The target is an archaeal DUF5680 domain-containing protein: MTFKLGFDLGELTNFILRARKHGYVGGAEKLIKPQRPGFKEFQPYVKGDFEYVDSYAGYYYAPGQEVIRYKEAPVWNMSYNGGMLLRFHGDLEFSKKTYEFLKKALAEVKPERPFRGPERFTDGNFKYHDESEGDITNFKGTERIFFRGVEVYRQDYIGGLIIPKGYQGRYAHNK

The starting binder is a nanobody, numbered sequentially along its chain: QVQLQESGGGLVQAGGSLRLSCAASGNLLSIYTVGWYRQAPGKEREFVAAINRGGITEYADSVKGRFTISRDNAKNTVYLQMNSLKPEDTAVYYCASFASDYWGQGTQVTVSS

Structure prediction before any mutation:
């Protein structure tokens, strides 16, 4: 079903996956001057009428948000919080290894569950687990990384469509 | 590069105590997080306890309240104090940094009933 906002959920899903593959997963991230002091904001990824922006603050714990705009209106977001577990804060070398593994895991995401990574992924001593509920319109989940059987990373996320105050049910109908 | 060597294992009666040592061959402060693991015969190696450079600790549920991990950077050593030992604590105990890709020989702990 095409939403009133002029896009369907398949288009949204494909755009999200492409933006992440280009940016964080694909290594094409370029920092820009942040609108919020102390945050890291990346150059927007734009294709057609869609725009993707990711911003966060911190490193070991790094809360942030992805926002998608369609024709300049915000239509979707995912907020996230978490990172390395407390006992690894300050361990830069191990945290880098963990985040490099995370990028590999996120590259294995499928359109059927497009929020973070696959339900399971293993590379060497690292194992990635992700559990989610909901769909692209309203979802939440938790991703975890284990190293040698020890949980070392945990991130919670939540997201879905952005519904403005002026909504009168029209986005649920064809244009 | 820093290497870790386990010692202090032995035979002890149930309910007894033992302290394991994990000595570093270099500056222990360069090893930010050190963990203890154990492997019983026929079982997979399992996590026991960890401590970071700032002294923050974590314990497996099976050892909470009985085991204490500590670090003495001046002596270049991490310790595992094991109290109220049980036969199921019998294993080879290993220490390792989380950045390390290898295991040492370990130290055998045997708890008799």
């Amino acid at each position: 079903m095409t939403f009133k906002l002029g896009f369907d959920l398949g288009e949204l899903t494909n755009f999200i996956l492409r933006a992440r593959k280009h940016g964080y997963v694909g290594g094409a991230e370029k920092l820009i001057k942040p609108q919020r002091p102390g945050f890291k904001e990346f150059q927007p990824y734009v294709k057609g009428d869609f725009e993707y922006v990711d911003s966060y603050a911190g490193y070991y714990y790094a809360p942030g948000q992805e926002v998608i705009r369609y024709k300049e209106a915000p239509v979707w977001n995912m907020s996230y919080n978490g990172g390395m577990l407390l006992r690894f804060h300050g361990d830069l070398e191990f945290s880098k290894k963990t985040y490099e593994f995370l990028k590999k895991a996120l590259a294995e995401v499928k359109p059927e569950r497009p929020f973070r990574g696959p339900e399971r992924f293993t590379d060497g001593n690292f194992k990635y687990h992700d559990e989610s509920e909901g769909d692209i319109t309203n979802f939440k989940g938790t991703e975890r990384i284990f190293f040698r059987g020890v949980e070392v990373y945990r991130q919670d996320y939540i997201g879905g469509l952005i519904i403005p105050k002026g909504y009168q049910g029209r986005y649920a109908h064809n244009k | 590069q820093v290497q870790l060597q386990e010692s202090g294992g032995g035979l002890v009666q149930a309910g007894g105590s033992l302290r394991l040592s994990c000595a570093a061959s270099g500056n222990l402060l360069s090893i930010y997080t050190v963990g203890w693991y154990r492997q019983a015969p026929g079982k997979e190696r399992e996590f026991v306890a960890a401590i970071n450079r700032g002294g923050i600790t974590e314990y497996a549920d099976s050892v909470k309240g009985r085991f204490t991990i500590s670090r003495d950077n001046a002596k270049n050593t991490v310790y595992l104090q094991m109290n109220s030992l049980k036969p199921e604590d019998t294993a080879v105990y290993y220490c390792a940094s989380f950045a390390s890709d290898y295991w040492g020989q370990g130290t055998q702990v045997t708890v008799s009933s």

All structures and outcomes here are computed predictions, untested by experiment.

## Step 1: Position 99

Problem: The starting nanobody has no reliable predicted placement on the target. What happens on changing its CDR3 alanine 99 to tryptophan?

Solution: The replacement is expected to help, and this design becomes the template, the best so far and the basis for further edits. Trp99 rests against target Glu93, Phe94, Lys97 and Phe147, so its broad ring probably provides an anchor.

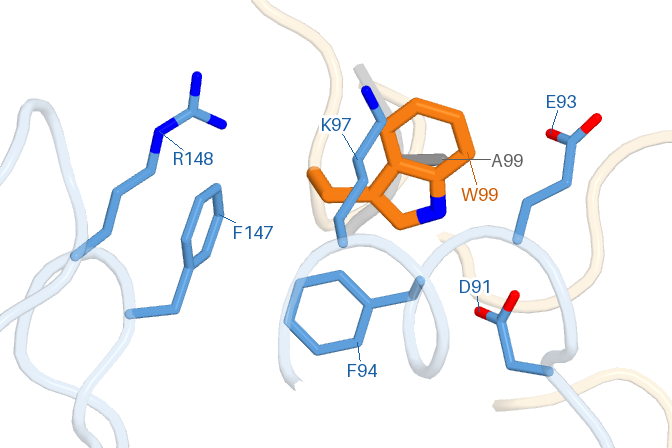
Alanine 99 to tryptophan, with the old side chain gray, the new one orange, and target residues including Glu93, Phe94, Lys97 and Phe147 blue. These views use one predicted model apiece and draw its polar contacts as dashes; the text goes by what most predictions agree on, which may be fewer bonds.

## Step 2: Another ring at 99

Problem: Can a smaller ring cover the same patch around target Phe94, if we change tryptophan 99 to tyrosine?

Solution: The variant scores far below the template, so Trp99 stays. The nanobody has no convincing placement, suggesting that a single ring offers too little surface.

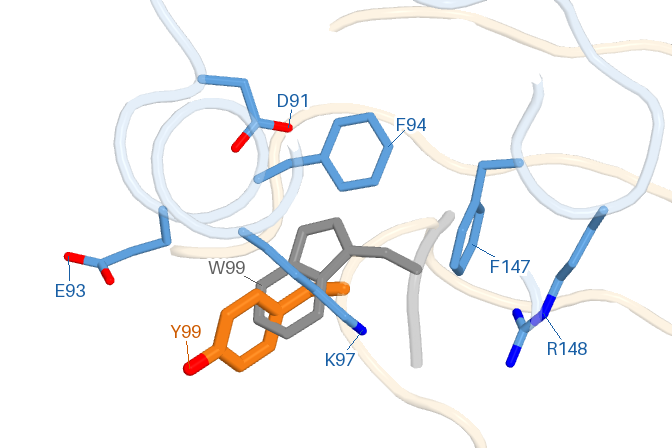
Tryptophan 99 to tyrosine, with target Glu93, Phe94, Lys97 and Phe147.

## Step 3: Positions 52 and 100

Problem: Binder Asn52 in CDR2 hydrogen-bonds to the backbone of target Arg87, while binder Ser100 has a backbone hydrogen bond with target Arg148. What follows from changing asparagine 52 to glycine and serine 100 to leucine?

Solution: The pair is predicted to be harmful and is dropped. The modelled complex becomes uncertain, and neither replacement can be blamed alone.

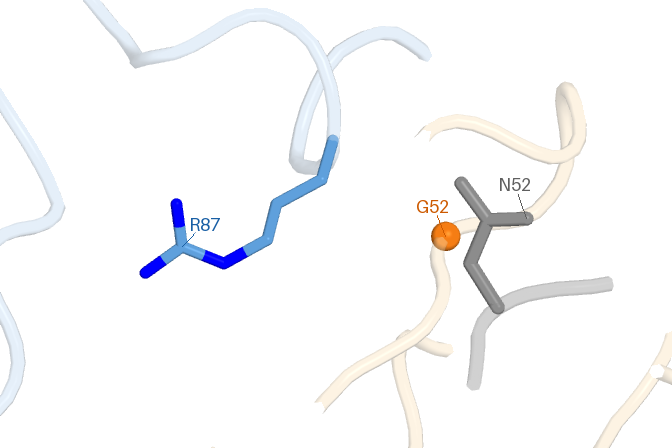
Asparagine 52 to glycine, with target Arg87.

## Step 4: Position 98

Problem: Binder Phe98 in CDR3 nestles among target Phe88, Phe94, Phe147, Val150 and Val152. How does phenylalanine 98 to histidine fare?

Solution: It is expected to hurt badly, and Phe98 remains. No dependable arrangement emerges, probably because a smaller, polar ring suits this hydrophobic cluster poorly.

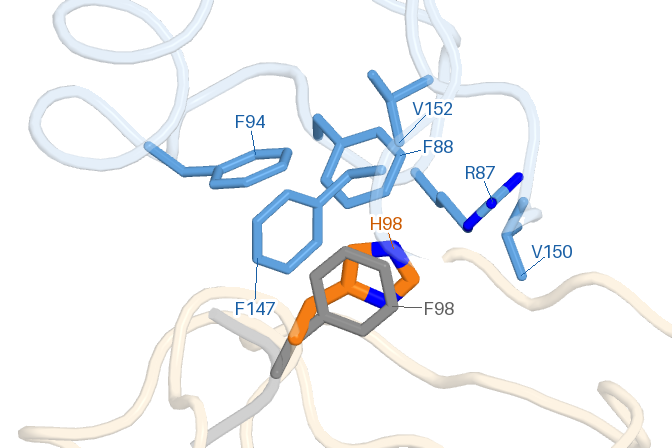
Phenylalanine 98 to histidine, with target Phe88, Phe94, Phe147, Val150 and Val152.

## Step 5: Positions 32 and 97

Problem: Binder Tyr32 in CDR1 touches target Gly90 and Asp91 and hydrogen-bonds to the target's His89 backbone. Binder Ser97 has no consistent contact. What about tyrosine 32 to phenylalanine with serine 97 to glycine?

Solution: The pair scores above the template, and both are kept. Phe32 gives up the hydrogen bond and adds target Phe88, while binder Trp99 gains a hydrogen bond to target Asp91. Gly97 makes no lasting contact. The loops may settle more comfortably, though either replacement could be responsible.

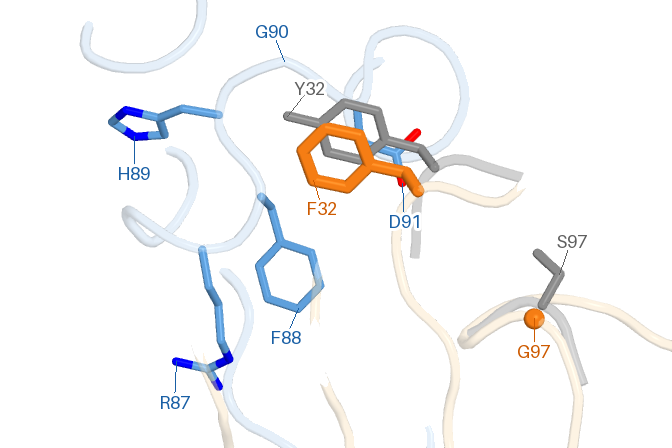
Tyrosine 32 to phenylalanine and serine 97 to glycine, with target Arg87 through Asp91.

## Step 6: Positions 100 and 101

Problem: Target Arg148 has a backbone hydrogen bond with binder Ser100 and a salt bridge with binder Asp101. What if we change serine 100 to aspartate and aspartate 101 to tryptophan?

Solution: Together they are predicted to be very harmful, so the template stands. The nanobody cannot be placed reliably. Perhaps an acid at 100 cannot recreate the salt bridge, but the two effects are not separated.

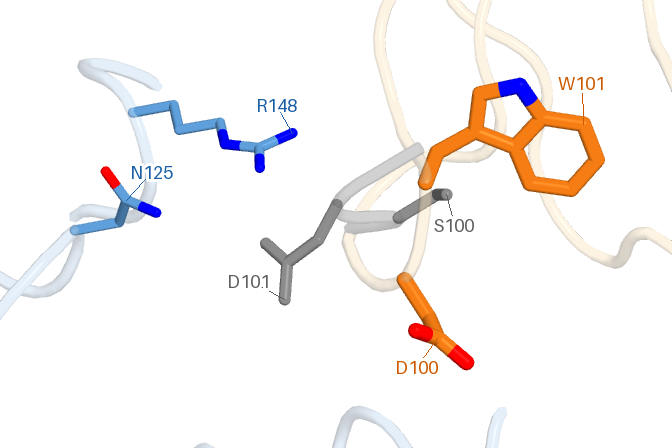
Serine 100 to aspartate and aspartate 101 to tryptophan, with target Asn125 and Arg148.

## Step 7: Length at 52

Problem: The binder's Asn52 amide reaches the backbone of target Arg87. Does changing asparagine 52 to glutamine matter?

Solution: The design scores far below the template and is set aside. Gln52 only grazes Arg87, so the extra methylene probably moves the amide out of position.

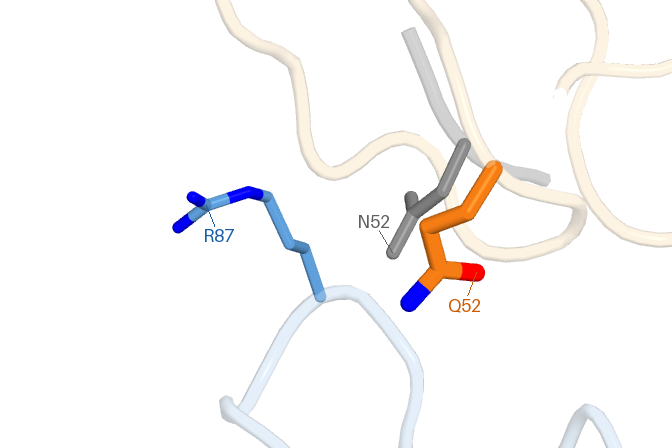
Asparagine 52 to glutamine, with target Arg87.

## Step 8: Positions 32 and 101

Problem: Binder Phe32 touches target Phe88, Gly90 and Asp91, and binder Asp101 pairs with target Arg148. What comes of phenylalanine 32 to tyrosine with aspartate 101 to glutamate?

Solution: This combination is expected to hurt greatly, and neither is kept. Tyr32 regains its bond to target His89 but leaves Phe88, while Glu101 hardly meets Arg148. The lost salt bridge is a plausible cause, though tyrosine may contribute.

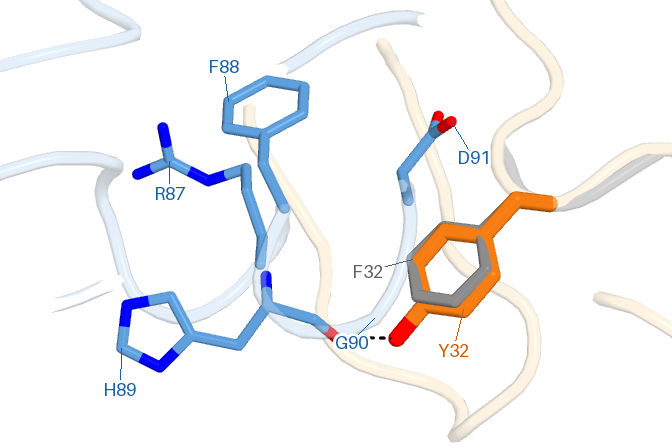
Phenylalanine 32 to tyrosine, with target Arg87 through Asp91.

## Step 9: Charge at 52

Problem: Can the hydrogen bond to target Arg87 survive changing asparagine 52 to aspartate, which has nearly the same shape?

Solution: The replacement is predicted to be very harmful, so Asn52 stays. No trustworthy complex results. Aspartate lacks the amide's hydrogen-bond donor, which the target backbone may require.

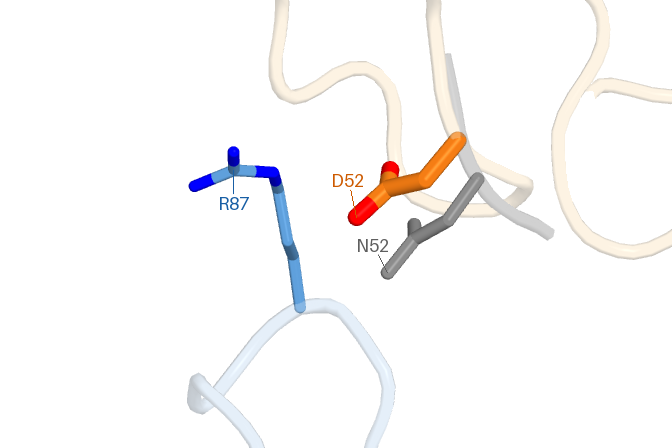
Asparagine 52 to aspartate, with target Arg87.

## Step 10: Position 58

Problem: Binder Glu58 in CDR2 lies against target Arg87 and forms a salt bridge with it. What does glutamate 58 to phenylalanine do?

Solution: It scores far above the template and is carried forward. Phe58 still touches Arg87 and also reaches target Phe88 and Val150. Covering more of the hydrophobic cluster apparently outweighs the salt bridge.

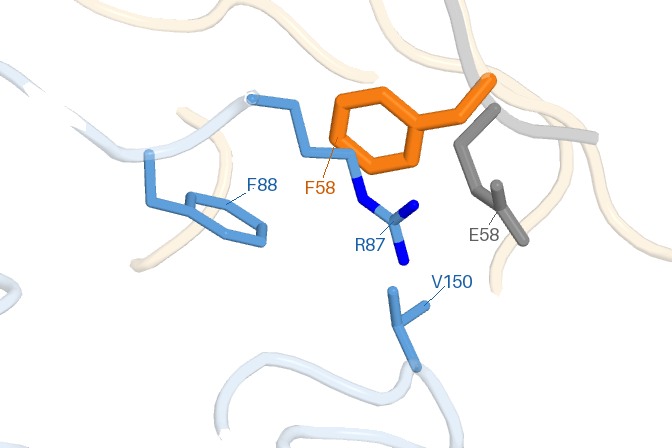
Glutamate 58 to phenylalanine, with target Arg87, Phe88 and Val150.

## Step 11: Charge at 99

Problem: Binder Trp99 contacts target Asp91, Glu93, Phe94, Lys97 and Phe147. How does this partly charged patch receive tryptophan 99 to aspartate?

Solution: The change is expected to hurt severely and is discarded. Asp99 merely brushes Phe94 and Lys97, and binder Phe32 loses target Phe88. A short acid probably covers too little and may be repelled by the target's acids.

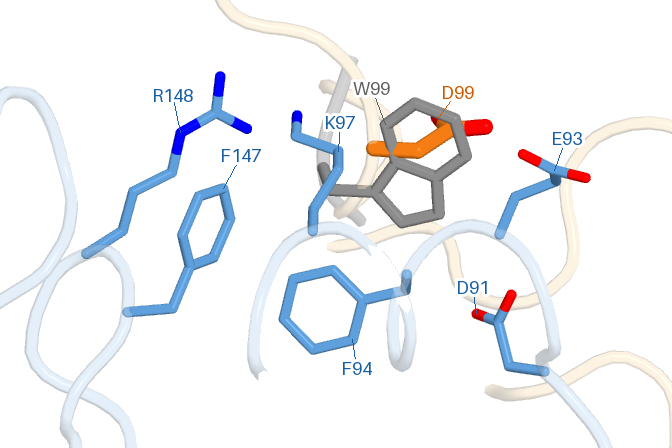
Tryptophan 99 to aspartate, with target Asp91, Glu93, Phe94, Lys97 and Phe147.

## Step 12: Shape at 98

Problem: Binder Phe98 spans the target's hydrophobic cluster. Will a flexible nonpolar chain serve, as in phenylalanine 98 to methionine?

Solution: This variant scores far below the template, which keeps Phe98. Met98 retains target Phe88, Val150 and a backbone hydrogen bond with Arg148, but loses Phe94, Phe147 and Val152. Binder Phe32 also leaves Phe88, and binder Trp99 loses its bond to target Asp91. Ring shape seems to matter alongside hydrophobicity.

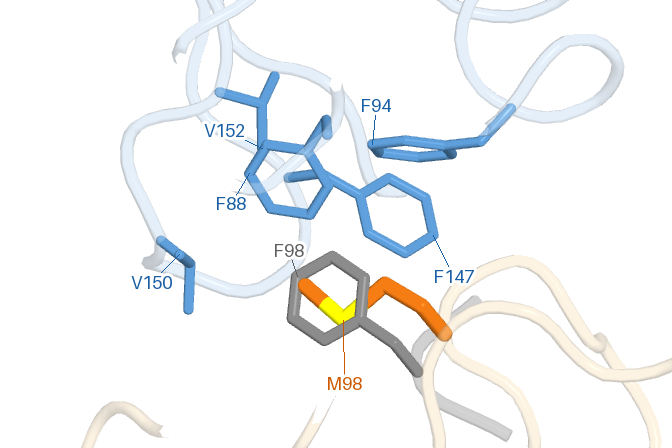
Phenylalanine 98 to methionine, with target Phe88, Phe94, Phe147, Val150 and Val152.

## Step 13: Charge at 32

Problem: Binder Phe32 sits against target Phe88, Gly90 and acidic Asp91. What should we expect from phenylalanine 32 to arginine?

Solution: It is predicted to be harmful and is not adopted. Arg32 touches Gly90 and Asp91 and hydrogen-bonds to the Gly90 backbone, but loses Phe88 and forms no salt bridge. Partly burying an unpaired charge may be costly.

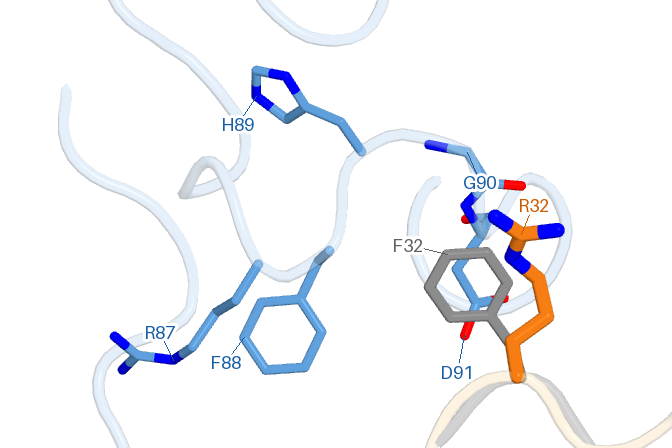
Phenylalanine 32 to arginine, with target Arg87 through Asp91.

## Step 14: Size at 32

Problem: What are those same ring contacts worth, judging by phenylalanine 32 to alanine?

Solution: The replacement is predicted to be harmless but brings no clear gain, so the template is unchanged. Ala32 touches only target Asp91, suggesting that the ring's other contacts contribute little.

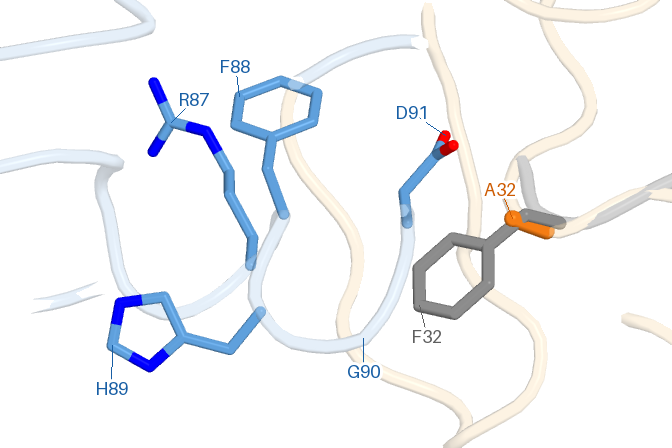
Phenylalanine 32 to alanine, with target Arg87 through Asp91.

## Step 15: Size at 52

Problem: Binder Asn52 meets target Arg87 through a hydrogen bond to its backbone. What happens with asparagine 52 to tryptophan?

Solution: Tryptophan is expected to hurt greatly and is rejected. Trp52 keeps a bond to that backbone and also leans on Arg87, so the contacts do not explain the result. Its bulk may be hard to accommodate.

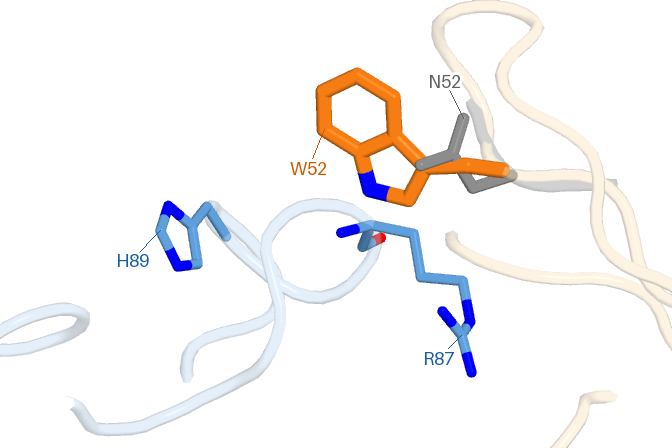
Asparagine 52 to tryptophan, with target Arg87 and His89.

## Step 16: Positions 58 and 98

Problem: Binder Phe58 and Phe98 both touch target Phe88 and Val150 in the hydrophobic cluster. What about phenylalanine 58 to glutamine with phenylalanine 98 to glutamate?

Solution: The pair scores far below the template, and both rings stay. No reliable placement remains. Polar side chains probably suit this surface poorly, although their separate effects are unknown.

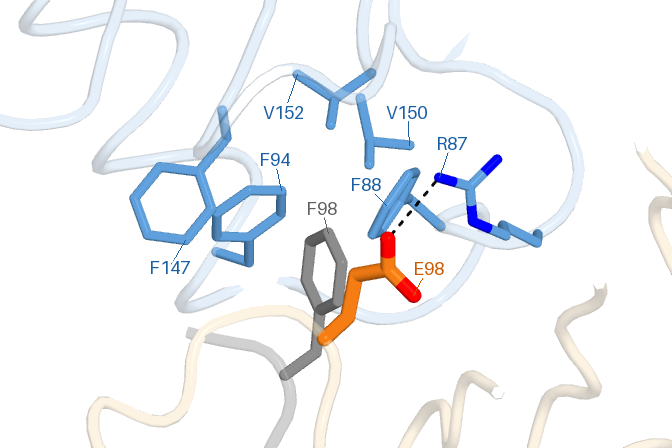
Phenylalanine 98 to glutamate, with target Phe88, Phe94, Phe147, Val150 and Val152.

## What the predictions favor

The best design comes from step 10 and scores far above the start, with a confidently modelled interface. It combines tyrosine 32 to phenylalanine, glutamate 58 to phenylalanine, serine 97 to glycine and alanine 99 to tryptophan.

Its sequence is: QVQLQESGGGLVQAGGSLRLSCAASGNLLSIFTVGWYRQAPGKEREFVAAINRGGITFYADSVKGRFTISRDNAKNTVYLQMNSLKPEDTAVYYCAGFWSDYWGQGTQVTVSS

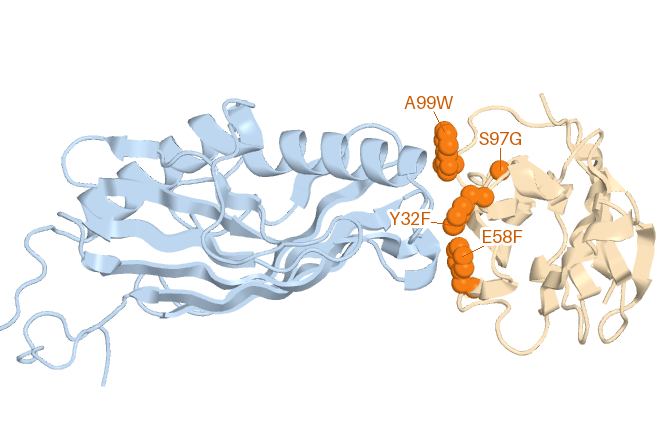
The final complex, with the target pale blue, the binder pale orange, and side chains that differ from the start as orange spheres.

The predictions favor an aromatic core on the binder: Phe98 in the target's phenylalanine and valine cluster, Trp99 against the helix bearing target Phe94, and Phe58 over target Arg87, Phe88 and Val150. The binder's framework adds Phe47 against target Val150, and Tyr37 and Trp103 against target Arg148.

Around this core, they favor short, well-placed polar groups, with binder Asn52 bonding to the target's Arg87 backbone. Binder Ser100 and Asp101 also appear worth keeping beside target Arg148, although they change only in paired replacements. Binder position 32 accepts nonpolar phenylalanine or alanine about equally.

The changes to avoid in the binder are smaller or more polar side chains at 98 and 99, a longer, bulkier or acidic one at 52, a return to glutamate at 58, and arginine at 32.